Designing a minibinder against a YdcF family protein

Our target is a YdcF family protein from Cyanobacteriota, possibly one domain of a longer chain.

Target sequence: MGQAPAPRSRCRRRPRPSLPAVSPRSPDPAASPPGRGSRSRRRPPRPARTRWRWLPLAFACGGLLWLSRGWWLPEPPPPQMILVLGGDADREREAARLAREDGLPVVVSGGTNPEYARWLFEQREGVPPSRLRLDYRATDTLTNFTSLADDLRRARIRHALLVTSSDHMQRAMLVGRIVAGSRGIHLTPVAVPCGDRCEPEGRRLVWGDGLRALIWVVSGRDVRHWAEEHLSPWLHRFGLE

The site combines several kinds of surface. Target residues Thr112 and Asn113 lie in a loop, with Glu115, Tyr116 and Trp119 on helical surface close by. Gly87 and Asp88 lead into a helix carrying Ala89, Asp90 and Arg93, and Arg197 sits in another loop. So a binder meets polar backbone, exposed aromatic rings and charges of both signs.

The binder is a 79-residue minibinder, and this is where it starts.

Starting binder sequence: MKVDVTIDLDEALSPNKINQLKEAEDEDGNPVKVLVMAKRNDDGQYVLDAYDEDGRRFKQRRFDRGEDGEVRLKLELED

Co-folded model of the target and the binder:
Amino acid sequence: MGQAPAPRSRCRRRPRPSLPAVSPRSPDPAASPPGRGSRSRRRPPRPARTRWRWLPLAFACGGLLWLSRGWWLPEPPPPQMILVLGGDADREREAARLAREDGLPVVVSGGTNPEYARWLFEQREGVPPSRLRLDYRATDTLTNFTSLADDLRRARIRHALLVTSSDHMQRAMLVGRIVAGSRGIHLTPVAVPCGDRCEPEGRRLVWGDGLRALIWVVSGRDVRHWAEEHLSPWLHRFGLE
Amino acid sequence: MKVDVTIDLDEALSPNKINQLKEAEDEDGNPVKVLVMAKRNDDGQYVLDAYDEDGRRFKQRRFDRGEDGEVRLKLELED
Repeated sequence: MGQAPAPRSRCRRRPRPSLPAVSPRSPDPAASPPGRGSRSRRRPPRPARTRWRWLPLAFACGGLLWLSRGWWLPEPPPPQMILVLGGDADREREAARLAREDGLPVVVSGGTNPEYARWLFEQREGVPPSRLRLDYRATDTLTNFTSLADDLRRARIRHALLVTSSDHMQRAMLVGRIVAGSRGIHLTPVAVPCGDRCEPEGRRLVWGDGLRALIWVVSGRDVRHWAEEHLSPWLHRFGLE
Repeated sequence: MKVDVTIDLDEALSPNKINQLKEAEDEDGNPVKVLVMAKRNDDGQYVLDAYDEDGRRFKQRRFDRGEDGEVRLKLELED
């Protein structure tokens, strides 16, 4: 039982420090301004304001990820339809051949002529009328997608083949990935050769339509169409058109 | 092959480019259907592309609007 050396040899317990044993002094209440402890409780950090400042950024990042999900998500389902961007009879002919071979339904946006398209698809290539939709609401590349995007989403289309000429494909895919991608629709390009009639598109046209597409996804409005409706009489008056 | 067509430009001026399917005859008198697509360019001229039933292209034509809104053109297949 004489383990007394262990307690006494616990210098590791801090030897009796040279600290003064004198601390029985009554604390003087006025030794320091009494507000020092109270002041530390007055001004808590405002972490809620910091969180609020990041909410708009989180919304913007989440929105961009969601809008672009068709570009980075893995493996879409097999193609469910063919979307043809009009402007050339060759695009419709290739789409008709593809529809016959694959058995997919076809939507022609901004096509050449209803009588020609029905002859080409139905009679020449044997595509039944139930698999063919002709849509003439579109007036440009953006409206090819915006006029149909919600219809395709309601039909639960997740993957479409996009048929257009090779010289137009870059702009069509940019706009289509923005608009159709915002509706969860993946596009696979099927380029139709244009041969010696290829007309390269300027970067300003491509980026301009990309910006129009982004604005449409966010606001539901086409800036060019709005400007034509609301500013065209004004611009005519000043001779700026 | 050469065909003669008459084009109604009032239909071609709509916001949704009204294209026309025309019936014509070739040099030998055989009936030919011709798809005619016209668009007005920035210079105010009309640029016309045309196709036969087999998808062969006719040479591109340019013309000005006539007073009647109709234009008669001779189309020749592109080589």

In the starting model, binder strands 2 and 3 cover the Thr112 to Tyr116 stretch, while strand 4 and the loops after it reach Asp88, Asp90, Arg93, Arg124 and Arg197. Both the complexes and the verdicts on binding are computed from predicted structures; none of this is measured. Each variant is compared with the reference, meaning the best design so far, and the starting binder is the first reference.

1. The first variant carries N16W/N19H/Q20S/R57K, and it is predicted to bind the target more loosely than the reference, which stays. In the reference, Asn19 on strand 2 hydrogen-bonds to Thr112 and Asn113, and loop residue Arg57 forms a salt bridge with target Asp90. Gln20 only grazes Asn113, and Asn16 has no lasting contact. The variant isn't placed confidently on the target, so its new contacts can't be read, nor the blame divided among four edits.

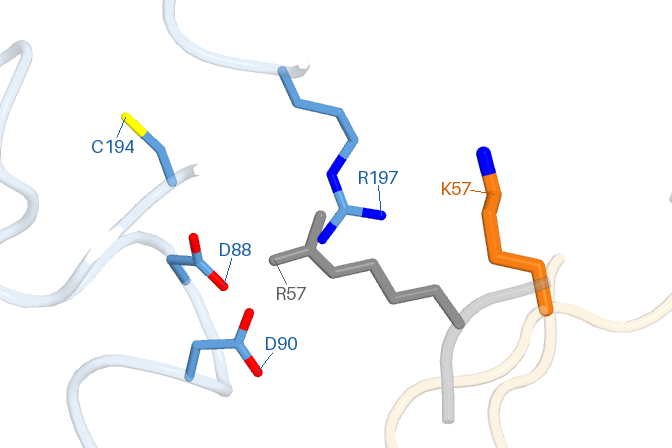
Close-up of R57K, with the old side chain in gray, the new one in orange and target residues Asp88, Asp90, Cys194 and Arg197 in blue. Dashes in these pictures mark polar contacts in a single prediction; the text goes by what most predictions agree on, which may be fewer bonds.

2. Next comes N16H/G55W. Under this pair, the predicted affinity moves downward, and the reference is unchanged. Binder Gly55 sits in a loop and offers its backbone to target Arg93; Asn16 touches nothing steadily. Again the model gives no trustworthy placement. Perhaps the large tryptophan crowds a loop where glycine took almost no room, though N16H came along with it.

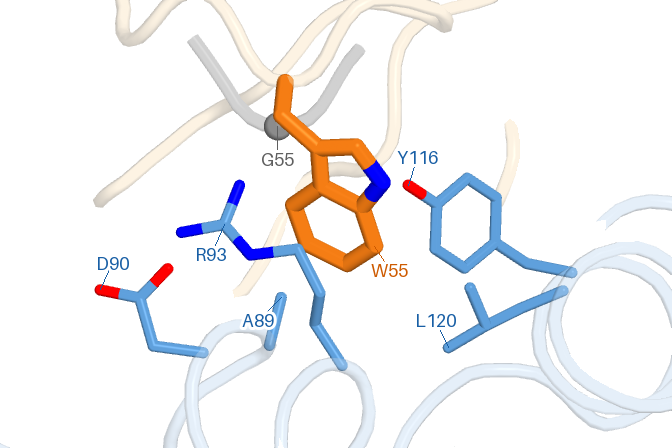
Close-up of G55W near target residues Ala89, Asp90, Arg93, Tyr116 and Leu120.

3. Now L21Y/M37S, two edits on neighboring strands. The predicted effect is unfavorable for binding, so we keep the reference. Leu21 on strand 2 rests against target Glu115, and Met37 on strand 3 covers Gly87 and Thr112. The variant's docking is too uncertain to show what replaces those contacts. One plausible factor is that serine is smaller and more polar than methionine, but the two edits can't be separated.

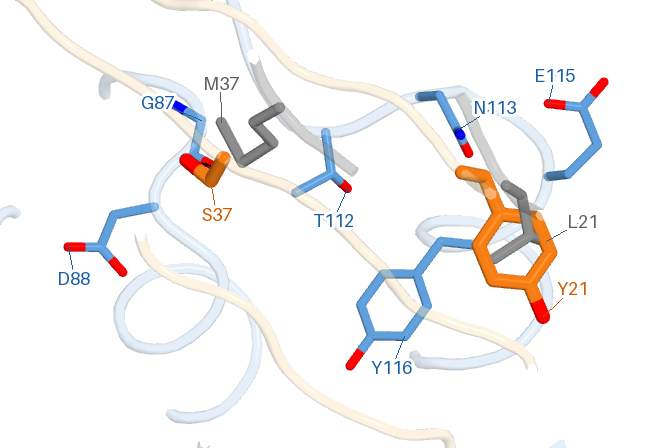
Close-up of L21Y and M37S, with target residues Gly87, Asp88, Thr112, Asn113, Glu115 and Tyr116.

4. A single edit, E53M, in the loop after strand 4. Versus the reference, it is predicted to bind far better, and E53M is carried forward. Glu53 used only its backbone, hydrogen-bonding to target Arg124. Met53 keeps that bond and adds side-chain packing against Tyr116 and Trp119. A greasy side chain likely suits those two aromatic residues better than a charged one. The gain comes even though binder Tyr51 loses its hydrogen bond to Asp88.

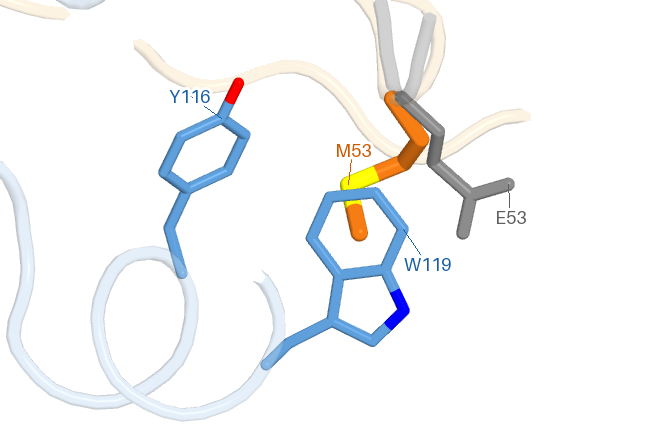
Close-up of E53M beside target residues Tyr116 and Trp119.

5. With E53M in the reference, we turn to Q20G on strand 2. This variant is predicted to bind the target more loosely, and it is dropped. Position 20 itself hardly changes: glutamine and glycine both make only marginal contact with target Asn113. What goes is the packing of the adjacent Asn19 on Asn113. Glycine's flexibility may loosen the strand there, though the contacts don't prove it.

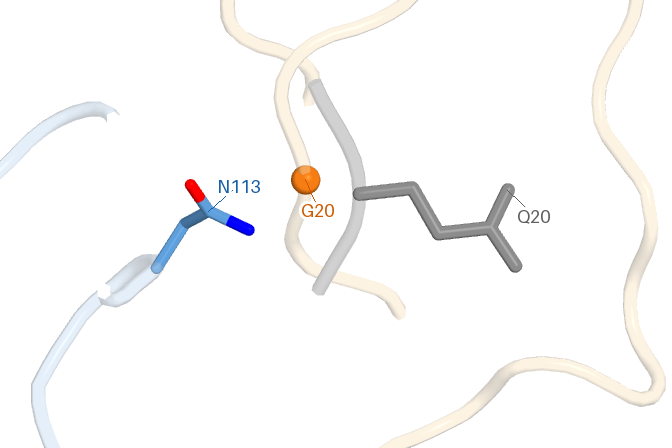
Close-up of Q20G near target residue Asn113.

6. The next variant is K17M/R57H. Under these edits, the predicted affinity moves upward, and both join the reference. Lys17 gives up a hydrogen bond to the backbone of target Gly110, and Met17 finds no steady partner. At position 57, arginine's salt bridge with Asp90 becomes a histidine hydrogen bond, and packing on Arg197 remains. Histidine probably puts less positive charge beside Arg197. Binder Pro15 and Asn16 also gain contacts with Thr139, so the improvement belongs to the pair, not to either edit alone.

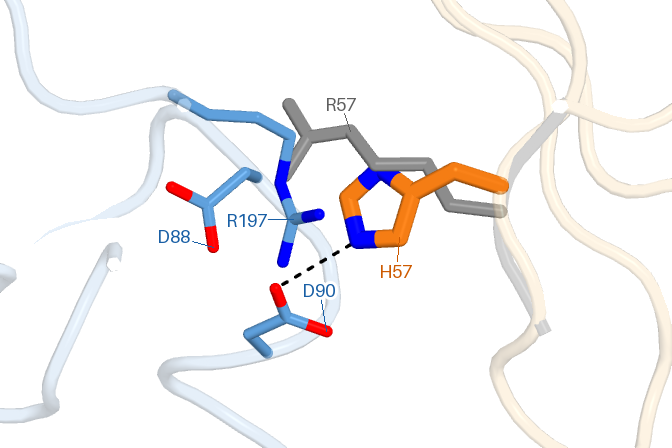
Close-up of R57H among target residues Asp88, Asp90 and Arg197.

7. Four edits together: L13I/N16Y/L21Y/M37N. The predicted effect is strongly unfavorable for binding, and the reference holds. Some contacts actually grow, since Ile13 and Tyr21 both reach target Asn113. But Asn37 trades Met37's packing on Asp88 and Thr112 for a hydrogen bond to Thr112. Asn19 loses a hydrogen bond to Asn113, and Met53 comes off Tyr116. Losing a greasy side chain at 37 may contribute, but this bundle can't single it out.

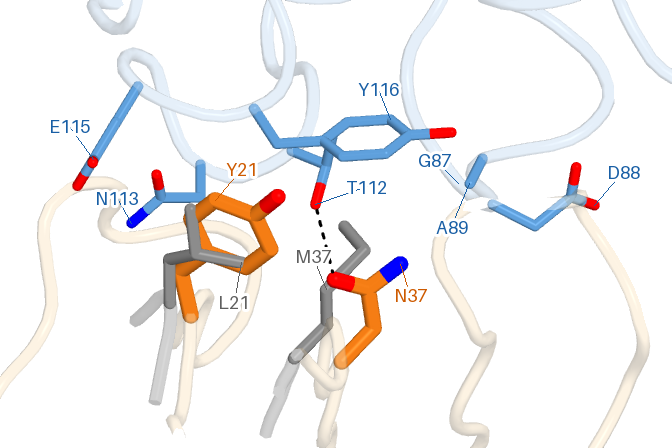
Close-up of L21Y and M37N, with target residues Gly87, Asp88, Ala89, Thr112, Asn113, Glu115 and Tyr116.

8. Y51Q is a lone edit on strand 4. Versus the reference, it is predicted to bind worse, and Tyr51 stays. The tyrosine lies against target Asp88 and Ala89. Glutamine leaves both and hydrogen-bonds to Arg93 instead, while the backbone bonds from Met53 and Asp54 to Arg93 disappear. The likely reading is that one new polar contact doesn't repay the lost aromatic surface and the disturbed loop.

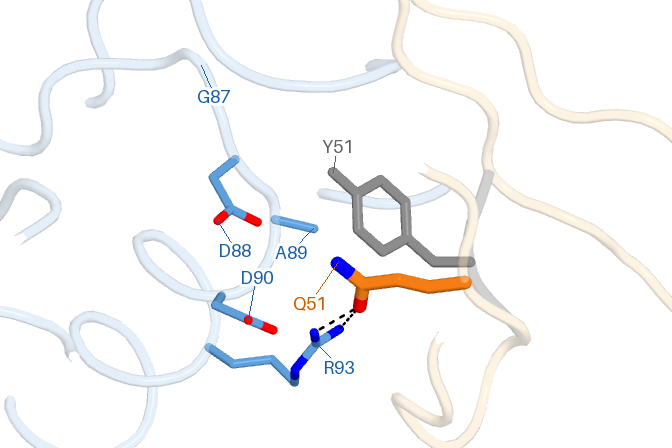
Close-up of Y51Q near target residues Gly87, Asp88, Ala89, Asp90 and Arg93.

9. Here is N19D/K33E, which adds negative charge on strands 2 and 3. This variant is predicted to bind the target much more loosely, so neither edit is kept. Asn19 bonds to the backbone of target Gly111 and Asn113, and Lys33 lies at the edge of Glu115. No reliable pose emerges for the variant. A glutamate at 33 would probably be repelled by Glu115, but N19D may matter just as much.

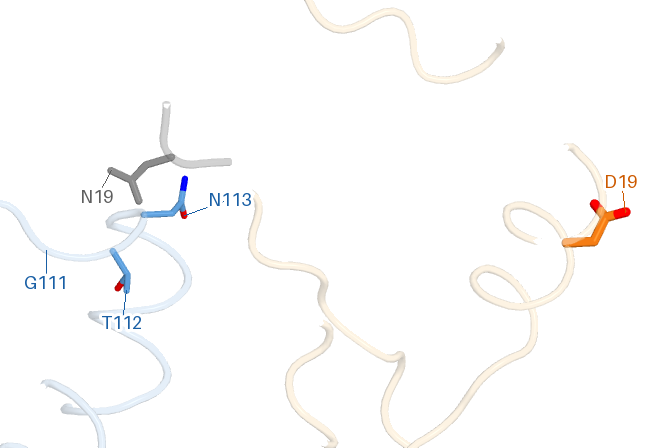
Close-up of N19D, the variant laid onto the earlier design's pose, with target residues Gly111, Thr112 and Asn113.

10. Another four-part variant: L13P/L21F/G66S/E78Q. Under these edits, the predicted affinity moves upward, and all four enter the reference. Phe21 keeps leucine's packing on target Glu115 and Tyr116 and extends to Asn113; its larger aromatic face is a plausible help. Pro13 loses contact with Pro114, Ser66 touches nothing steadily, and Gln78, like Glu78, just brushes Arg197. The Thr139 contacts of Pro15 and Asn16 vanish too. L21F looks the likeliest contributor, but it was never tested alone.

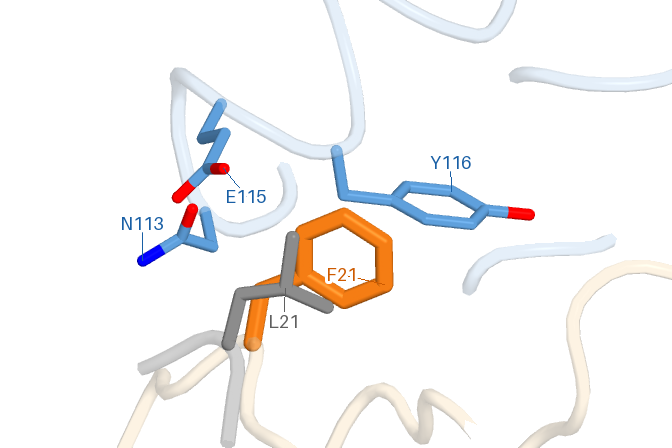
Close-up of L21F with target residues Asn113, Glu115 and Tyr116.

11. Back to strand 2 with Q20W. The predicted effect is unfavorable for binding, and Gln20 remains. Despite its size, the tryptophan makes no more of target Asn113 than glutamine did. Met37 gains packing on Asp88, but Asn19 loses its backbone hydrogen bond to Asn113. The bulky ring may disturb its neighbor without earning a contact of its own.

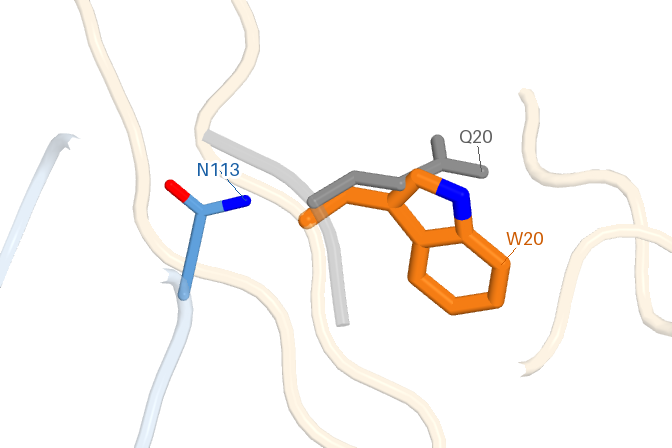
Close-up of Q20W near target residue Asn113.

12. M53Y revisits the loop position now held by methionine. Versus the reference, it is predicted to bind far worse, and Met53 stays. Tyr53 packs on target Tyr116 rather than Trp119, and the whole pose shifts. Met37 picks up Gly87, Asp88 and Ala89, yet Asn19 loses its bonds to Asn113 and its packing there. Tyrosine's rigid, bulkier ring may not fit where flexible methionine does.

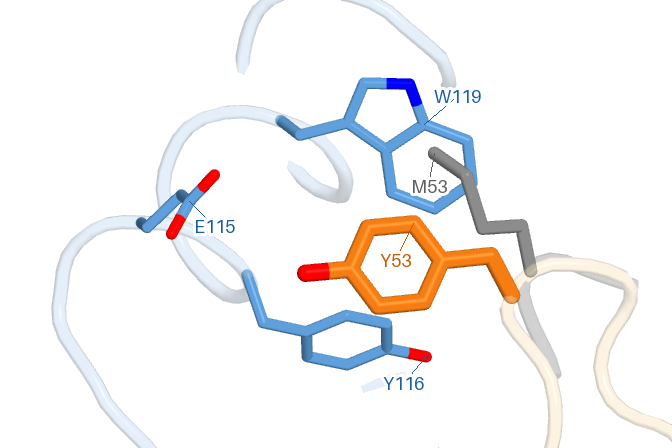
Close-up of M53Y with target residues Glu115, Tyr116 and Trp119.

13. On strand 3 we try L35F. This variant is predicted to bind the target far more loosely, and Leu35 is retained. The leucine packs on target Thr112 and Tyr116. With phenylalanine, the model no longer settles on a confident placement, so the contacts can't explain the drop. Extra bulk in the middle of the strand is a reasonable suspect.

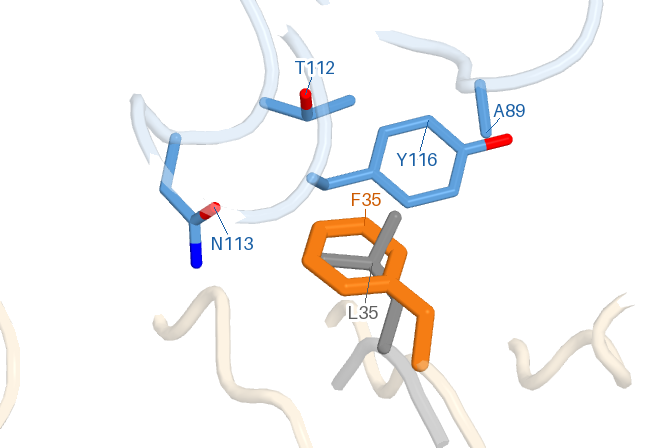
Close-up of L35F near target residues Ala89, Thr112, Asn113 and Tyr116.

14. F21R/K33R puts arginine at two places. Under this pair, the predicted affinity moves sharply downward, and the reference is kept. Phe21 packs on target Asn113, Glu115 and Tyr116, and Lys33 makes a salt bridge with Glu115. The variant's pose is unreliable. Since K33R preserves the positive charge, losing the aromatic side chain at 21 seems the likelier problem, though the edits weren't separated.

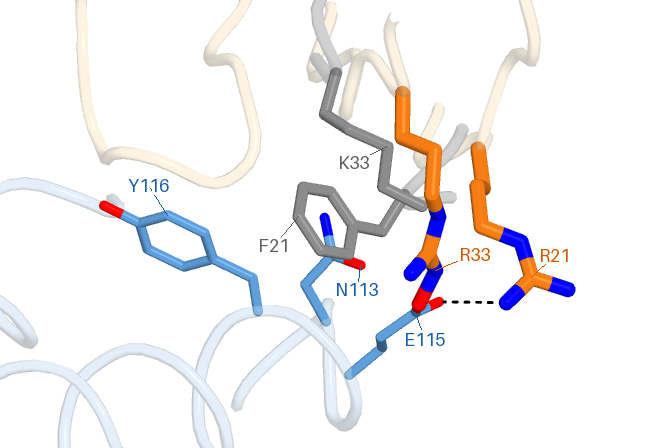
Close-up of F21R and K33R around target residues Asn113, Glu115 and Tyr116.

15. Now N19Q/Q20M/L35Y/M37E. The predicted effect is strongly unfavorable for binding, and nothing is carried forward. Gln19 keeps a bond to the backbone of target Gly111 but loses those to Asn113. Tyr35 gains Ala89, while Glu37 swaps packing on Thr112 for faint contact with Gly87 and Asp88. An acid near Asp88 is probably unwelcome, but with four edits its share is unknown.

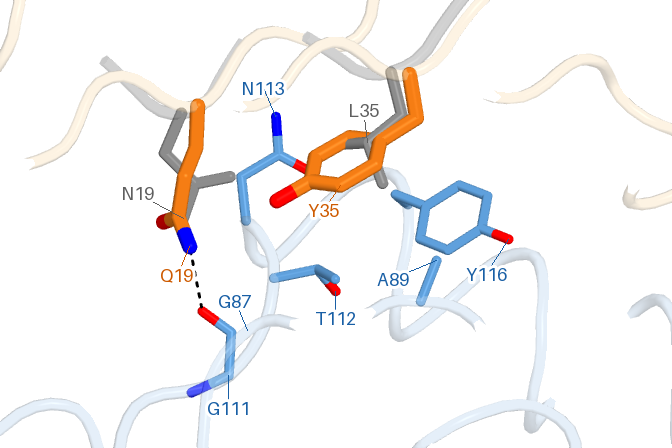
Close-up of N19Q and L35Y with target residues Gly87, Ala89, Gly111, Thr112, Asn113 and Tyr116.

16. F21I tests position 21 by itself. Versus the reference, it is predicted to bind far worse, so Phe21 stays. Isoleucine still packs on target Asn113 and Glu115 but leaves Tyr116. Met53 moves onto Tyr116, and some loop backbone bonds rearrange without rescuing the prediction. The missing aromatic ring is the simplest explanation.

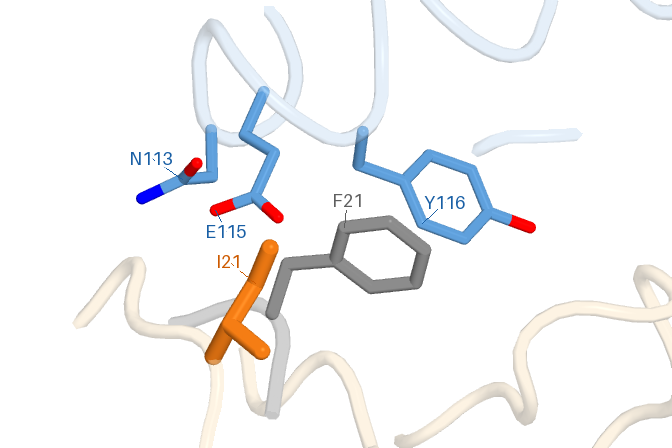
Close-up of F21I with target residues Asn113, Glu115 and Tyr116.

17. L35V trims the strand 3 leucine slightly. This variant is predicted to bind the target much more loosely, and Leu35 holds its place. Valine still packs on target Thr112 and Tyr116, so the direct contacts alone don't explain the result. Around it, Asn19 loses contacts with Asn113 and Tyr51 leaves Asp88. The smaller side chain may let the neighboring strands resettle.

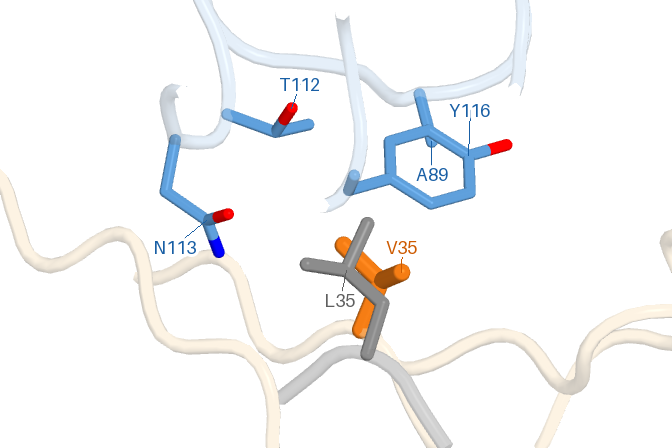
Close-up of L35V near target residues Ala89, Thr112, Asn113 and Tyr116.

The best design overall is therefore the reference set by L13P/L21F/G66S/E78Q, which also carries E53M and K17M/R57H. It is predicted to bind far better than the starting binder, with a confidently modelled interface.

Final binder sequence: MKVDVTIDLDEAPSPNMINQFKEAEDEDGNPVKVLVMAKRNDDGQYVLDAYDMDGRHFKQRRFDRSEDGEVRLKLELQD

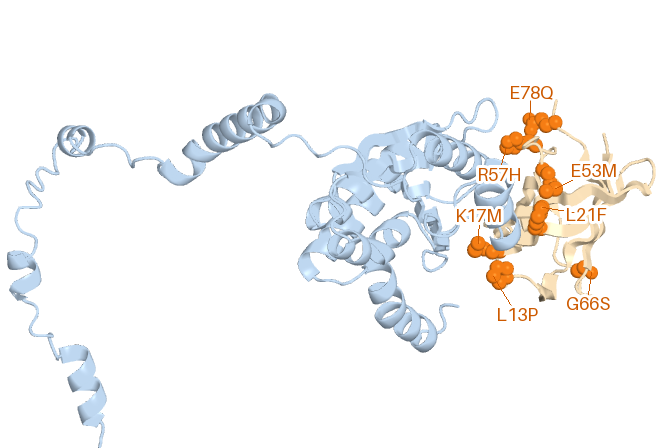
The whole final complex, target in pale blue and binder in pale orange, with the side chains that differ from the start as orange spheres.

So what does this target want from a binder? The predictions favor a greasy, well-fitted center. Position 21 wants an aromatic phenylalanine against Asn113, Glu115 and Tyr116; isoleucine alone falls far short. Position 35 wants leucine exactly, as both larger phenylalanine and smaller valine fare far worse. Position 53 wants methionine near Trp119, not glutamate or tyrosine. Position 51 favors tyrosine over glutamine, against Asp88 and Ala89.

Around that center, polar groups need to match. Asn19 serves the backbone of Gly111 and Asn113, and every variant replacing it does worse, though always alongside other edits. The same caution applies to Met37, where serine, asparagine and glutamate all appear in losing bundles. Lys33 pairs sensibly with Glu115, and His57 with Asp90 and Arg197, but neither has been isolated.

What to avoid, then: glycine or tryptophan at position 20, where even a marginal contact seems to support its neighbor; probably a bulky residue at Gly55; and acids facing Glu115 or Asp88. A new contact is no guarantee either. Several variants gain one and are still predicted to bind worse, because the surrounding network gives way.